Nanobody substitutions against a PqqD family protein from Microbacterium

The residue to look at first on this target is a phenylalanine in a strand, with a leucine on one side and a glutamate on the other. It gives a binder a greasy aromatic surface right beside a negative charge. The target is a PqqD family protein from Microbacterium, and the sequence used here may be one domain of it.

Target sequence: MSSRYAIAPEVAWVDGTDGGRAQSIAYIARLDTAQLFELKDAAWLIWVLLDEGIDTADALRTEVDTLDAVVDFGPDGIEGFLSALEQTGLLVAA

The binder is a nanobody of 124 residues, numbered sequentially along the chain, as is the target.

Starting nanobody: QVQLVESGGGLVQPGGSLRLSCAASGFTSSGGTSGWFRQDPGKEREFVAALEFNDIVTAYADSVKGRFTISRDNAKNTLYLQMNNPKPEDTAVYYCARSDRQSLDLDEGKFDYWGQGTQVTVSS

The predicted pose of the binder on its target:
């Protein structure tokens, strides 16, 4: 059964493309630890899609695969990336 | 032989800038997490900044937000920390660290390789 994810309630973030900026970067603050993250390019896209409610690795992979670019999340792929976001407290299981 | 060697430390005036370098050698892959930590004598080592997931994720401690920038030159296998507008509280020994695991965990215990450190002193 594929895991479902949601952006954690204690996370605040800003889309770097808002307000006319042309930067594919999500600026994320974990409010309970004061840790700050910048998710760029493919990582930004995954985050934006999560905010829009696309919440499984399979659905997210489908969206990313429509891009005409190679995306490398390392040996554990997008599932590993999502799991790491959950373990760090940026995502929660939905 | 796996090695991380920091350089570029020294004395800097408040409001100035300094760039630290960390040369990496002996690694067989470019994956994993690379980062900077710092430590005052008698205190625990403190996270500063990291690059993760083939550099598409960047993390910073809130205390350096907007002042420090982490980057990497993959051709030189060198990690950088650009320190702009340093403050006296940034005085510390700065350590380069690396983990072979792809993880967003920023705890120092998750990093497998460490350099010897480079002293940064911000004058008053």
């Amino acid at each position: 059964m594929s895991s479902r994810y949601a952006i954690a309630p204690e996370v605040a973030w800003v889309d770097g493309t808002d307000g006319g900026r042309a930067q594919s970067i999500a600026y994320i603050a974990r409010l309970d630890t004061a840790q700050l993250f910048e998710l760029k390019d493919a990582a930004w896209l995954i985050w934006v899609l999560l905010d829009e409610g696309i919440d499984t690795a399979d659905a997210l992979r489908t969206e990313v695969d429509t891009l005409d670019a190679v995306v490398d999340f390392g040996p554990d792929g997008i599932e590993g990336f999502l799991s790491a976001l959950e373990q760090t407290g940026l995502l929660v299981a939905a | 032989q796996v090695q991380l060697v920091e350089s570029g430390g020294g004395l800097v005036q408040p409001g100035g800038s300094l760039r630290l370098s960390c040369a990496a050698s002996g690694f067989t892959s470019s994956g994993g997490t690379s980062g900077w930590f710092r430590q005052d004598p008698g205190k625990e080592r403190e996270f500063v900044a990291a690059l993760e997931f083939n550099d598409i994720v960047t993390a910073y401690a809130d205390s350096v937000k907007g002042r420090f920038t982490i980057s990497r030159d993959n051709a030189k296998n060198t990690l950088y920390l650009q320190m702009n507008n340093p403050k006296p509280e940034d005085t510390a020994v700065y350590y380069c660290a690396r983990s072979d695991r792809q993880s967003l965990d920023l705890d120092e215990g998750k990093f497998d390789y460490w350099g010897q450190g480079t002293q940064v002193t911000v004058s008053s």

The phenylalanine is target F37, between L36 and E38. Near it in the site are a helix containing F81, A84, L85, Q87 and T88, and a loop containing F73, P75 and D76. The starting nanobody has no reliable modelled placement on this surface, so its contacts can't be read at first. Everything below, structures and outcomes alike, is computed from a modelled interface and not measured in a lab. Each step is compared with the baseline, meaning the best design so far.

1. The first step makes three substitutions in CDR2 of the binder: F53→T, I56→V and A59→M. Together they are predicted to be harmful, and the baseline stays as it is. Neither version has a placement firm enough to give contacts, so the contacts explain nothing here. F53→T does swap a large aromatic for a small polar side chain, which may cost greasy surface, but the three changes can't be separated.

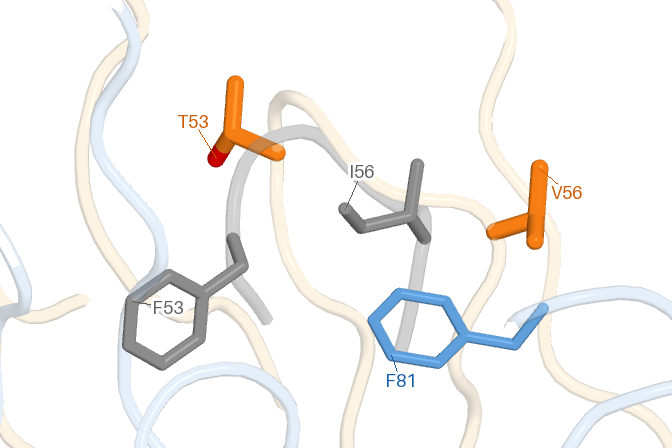
Close-up of F53→T and I56→V, with the old side chains in gray, the new ones in orange and target residue F81 in blue. Throughout, dashed lines are the polar contacts of just the one model drawn; the description keeps to bonds found in a majority of the models.

2. Next comes D55→P, a single substitution in the same binder loop. It scores below the baseline and is dropped. Again there are no dependable contacts before or after. Proline removes a negative charge and stiffens the backbone, and either could plausibly hurt, but the model doesn't say which.

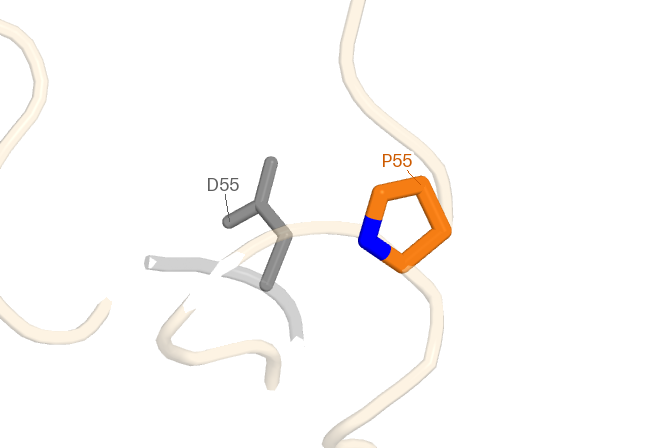
Close-up of D55→P, with no target residue close enough to be drawn.

3. F53→L tests binder position 53 alone. This substitution is predicted to diminish binding, so F53 stays. Leucine is still greasy but lacks the aromatic ring, so the ring itself may matter here. That is a tentative reading, since neither placement is reliable.

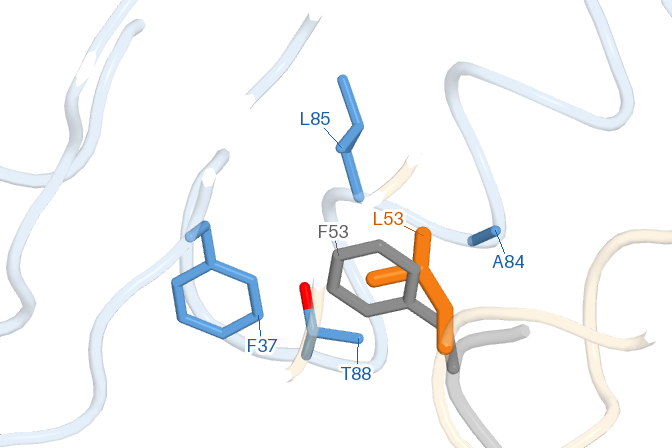
Close-up of F53→L, with target residues F37, A84, L85 and T88 drawn.

4. A59→M, part of the first step, is now tried by itself at the end of CDR2. On its own it is also predicted to be harmful, and A59 is kept. No trustworthy contacts exist on either side of the change. Methionine is much larger than alanine, so crowding is a reasonable guess, though no more than that.

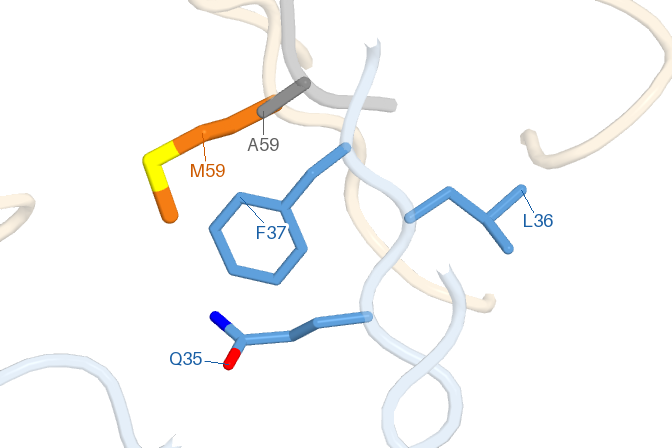
Close-up of A59→M, with target residues Q35, L36 and F37 drawn.

5. T58→K changes the binder residue just before A59. It scores above the baseline, so K58 is carried forward. The model now settles on a placement in which K58 forms a backbone-to-backbone hydrogen bond with target E38. Lysine's positive charge may also suit the neighbourhood of that glutamate, although the reported contact doesn't involve the side chain.

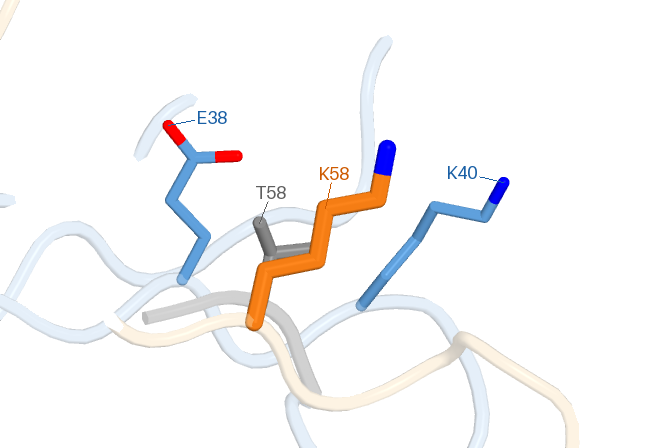
Close-up of T58→K, with target residues E38 and K40 drawn.

6. This step combines K58→L in CDR2 with D105→E and L106→P in CDR3. The set is predicted to be strongly harmful, and the baseline holds. Before the change, K58 bonds to target E38 through its backbone, L106 rests against F37, and D105 lies only at the fringe of T88. Afterwards no placement is dependable. Leucine puts a greasy side chain next to a charged residue, which may contribute, but no single substitution can be blamed.

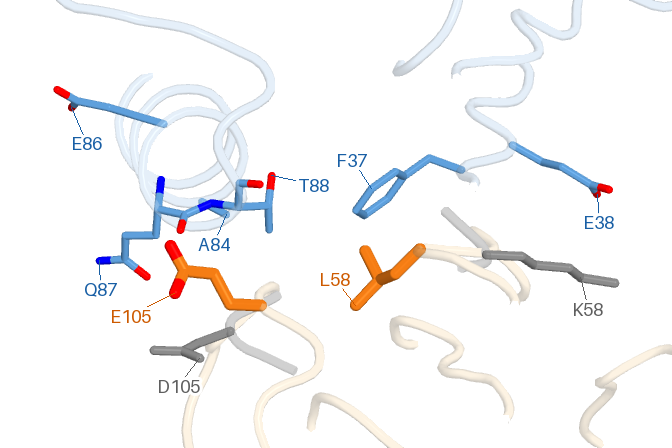
Close-up of K58→L and D105→E, with the variant laid onto the earlier pose and target residues F37, E38, A84, E86, Q87 and T88 drawn.

7. Three CDR3 substitutions come together: S103→T, L104→F and L106→A. The result scores far below the baseline, and none is kept. In the baseline, S103 hydrogen-bonds to target Q87, L104 sits against T88 and L106 covers F37. None of these contacts can be read with confidence afterwards. Cutting L106 down to alanine removes greasy surface that faced F37, a likely cost, but the other two changes may share the damage.

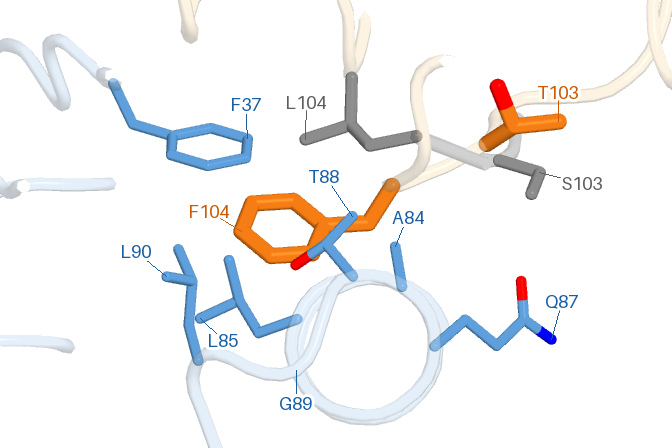
Close-up of S103→T and L104→F, with the variant laid onto the earlier pose and target residues F37, A84, L85, Q87, T88, G89 and L90 drawn.

8. N54→Y puts a large aromatic in the middle of CDR2. Made alone on the K58 baseline, it is predicted to diminish binding by a wide margin, and N54 stays. The asparagine has only a marginal contact with target D72, so little is lost there directly, yet the variant has no reliable placement. Tyrosine is far bulkier than asparagine, and this version of the loop may not accommodate it.

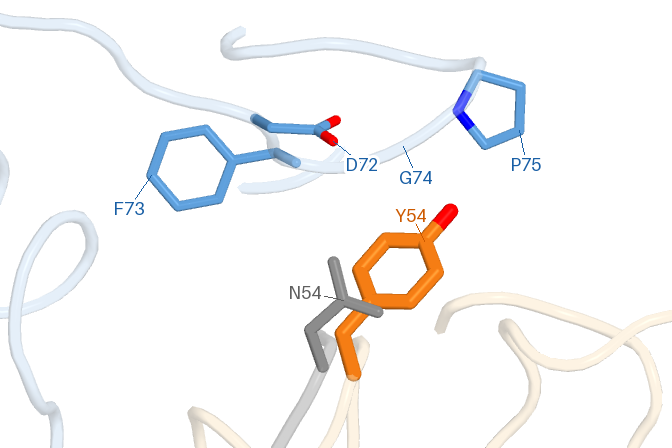
Close-up of N54→Y, with the variant laid onto the earlier pose and target residues D72, F73, G74 and P75 drawn.

9. The same N54→Y returns, this time with V57→I and K58→T. The trio is predicted to boost binding by a large margin, and all three are carried forward. Y54 now lies against target P75 and D76 and hydrogen-bonds to D76. Position 57, which touched only L39 as valine, reaches F37, L39, F81, A84 and L85 as isoleucine. T58 keeps the backbone bond to E38. Elsewhere, F47 gains contact with Q35, E52 a hydrogen bond to T88 and F53 contact with D76, while I56 gives up its contacts with K40 and A43. Isoleucine's extra greasy bulk suits that pocket, but the gain belongs to the set. All that step 8 adds is that Y54 alone was not enough.

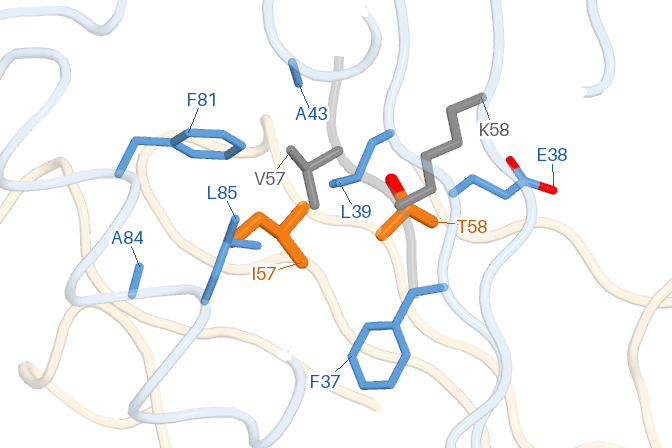
Close-up of V57→I and K58→T, with target residues F37, E38, L39, A43, F81, A84 and L85 drawn.

10. L106→R changes CDR3 alone. It is predicted to be severely harmful, so L106 remains. The leucine rests on target Q35 and F37, and with arginine the model no longer finds a firm placement. The likely reason is polarity: a charged side chain is a poor partner for the greasy face of F37.

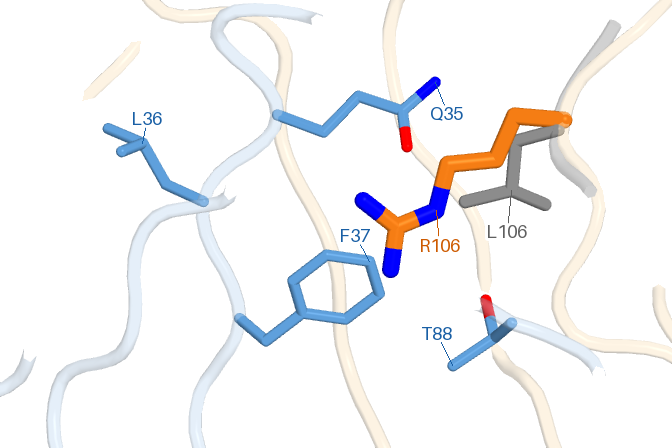
Close-up of L106→R, with the variant laid onto the earlier pose and target residues Q35, L36, F37 and T88 drawn.

11. T58→I is a narrow test, because threonine and isoleucine are both branched close to the backbone. It scores far below the baseline, and T58 stays. The backbone bond between T58 and target E38 is no longer seen with confidence. Since the backbone can make that bond with many side chains, the greasy character of isoleucine beside a glutamate is the probable problem.

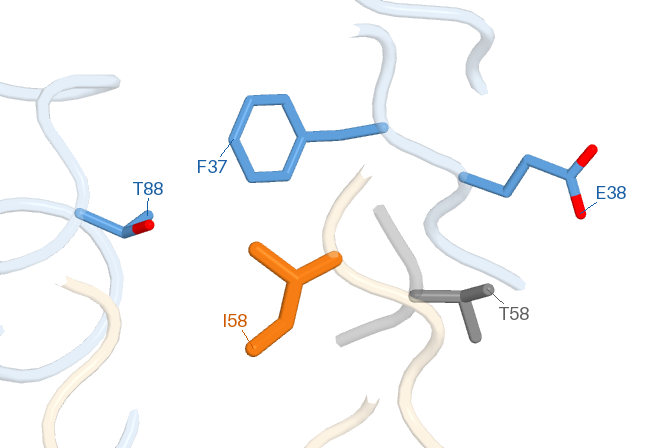
Close-up of T58→I, with the variant laid onto the earlier pose and target residues F37, E38 and T88 drawn.

12. L104→V trims one CDR3 side chain slightly. It is predicted to be helpful, and V104 joins the baseline. The listed contact is the same before and after, a hydrogen bond from the backbone of residue 104 to target T88, so the contacts don't explain the gain. A slightly smaller greasy side chain may simply fit better.

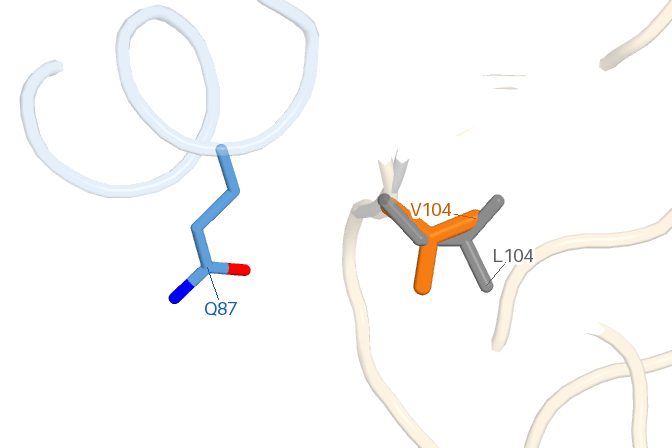
Close-up of L104→V, with target residue Q87 drawn.

13. E52→Q, F53→Y and L106→V are made together. The combination is predicted to be very harmful, and all three are discarded. Y53 does gain hydrogen bonds to the backbone of target F73 and F81, but it loses its contact with D76. Q52 no longer bonds to T88, and V106 loses both its backbone bond to Q35 and its cover over F37. Beyond the substituted positions, F47 loses Q35, Y54 its bond to D76, and D62 its backbone bond to A34. The shorter valine at 106 probably leaves F37 less covered, though the loss can't be divided among the three.

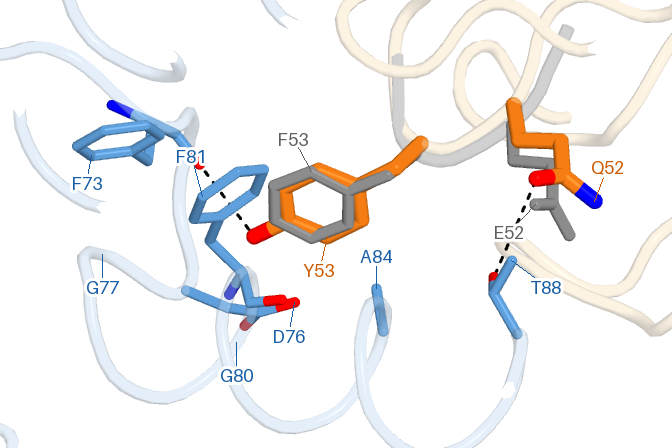
Close-up of E52→Q and F53→Y, with target residues F73, D76, G77, G80, F81, A84 and T88 drawn.

14. I57→W asks whether a still larger side chain would do better at the centre of CDR2. It is predicted to diminish binding sharply, so I57 stays. Isoleucine touches target F37, L39, F81, A84 and L85, and with tryptophan none of that can be placed with confidence. The ring system is probably too big for a space that valine and isoleucine can occupy.

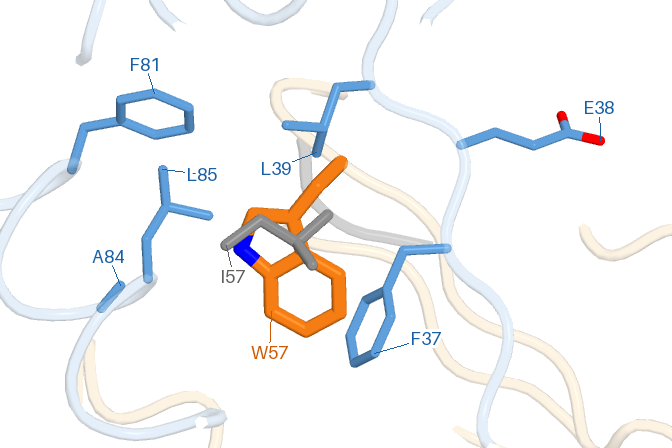
Close-up of I57→W, with target residues F37, E38, L39, F81, A84 and L85 drawn.

15. S103→E brings a longer, negatively charged side chain into CDR3. It scores far below the baseline, and S103 is retained. The serine side chain hydrogen-bonds to the backbone of target A84 and rests against that residue, whereas the glutamate only grazes Q87. F47 also loses Q35, E52 its bond to T88, and I57 its contact with F37. Size, charge or both may be at fault.

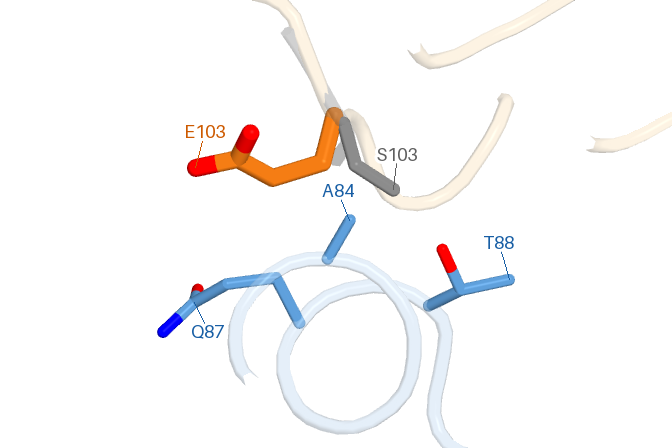
Close-up of S103→E, with target residues A84, Q87 and T88 drawn.

16. A59→W returns to the end of CDR2 with the largest side chain available. It is predicted to be strongly harmful, and A59 stays. The alanine sits directly on target F37, and the tryptophan variant has no dependable placement. Crowding is the simplest explanation, and it agrees with the loss seen for methionine.

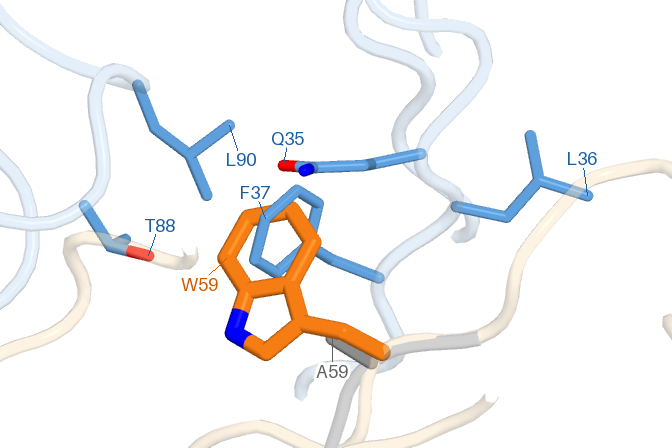
Close-up of A59→W, with the variant laid onto the earlier pose and target residues Q35, L36, F37, T88 and L90 drawn.

The best design is therefore the baseline left by step 12. It differs from the start by N54→Y, V57→I and L104→V, with T58 back to its original threonine. It is predicted to be far better than the start, and its modelled placement is confident.

Final nanobody: QVQLVESGGGLVQPGGSLRLSCAASGFTSSGGTSGWFRQDPGKEREFVAALEFYDIITAYADSVKGRFTISRDNAKNTLYLQMNNPKPEDTAVYYCARSDRQSVDLDEGKFDYWGQGTQVTVSS

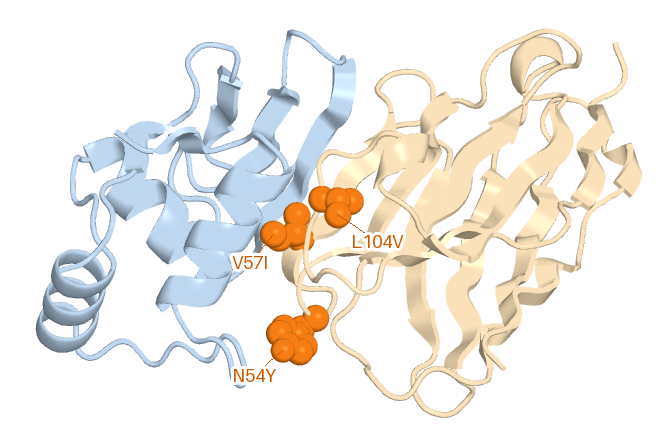
The whole final complex, with the target in pale blue, the binder in pale orange and the side chains that differ from the start as orange spheres.

What does this target want from a binder? The predictions favor a greasy core around target F37. Binder position 57 needs a mid-sized aliphatic side chain: isoleucine works within its trio, and tryptophan fails. Position 59 should stay small, as both methionine and tryptophan lose. Position 106 favors leucine; arginine alone is strongly disfavored, while proline, alanine and valine lost only in company.

Position 58 sits beside E38 and favors threonine or lysine over greasy side chains. Isoleucine shows this alone, leucine only within a set. Position 53 favors phenylalanine, which lies over F73, F81 and A84. Leucine lost there, and tyrosine and threonine failed only in combinations. Tyrosine at 54 reaches P75 and D76, but its benefit appears only alongside the changes at 57 and 58.

In CDR3, position 103 favors a small serine over glutamate, and position 104 favors valine over leucine for reasons the contacts leave open. The final model also shows D105 in a salt bridge with target R30 and K65 in one with E38, so those charges look worth keeping, though neither was tested alone. Above all, avoid oversized side chains at 57 and 59, and avoid a charge at 106.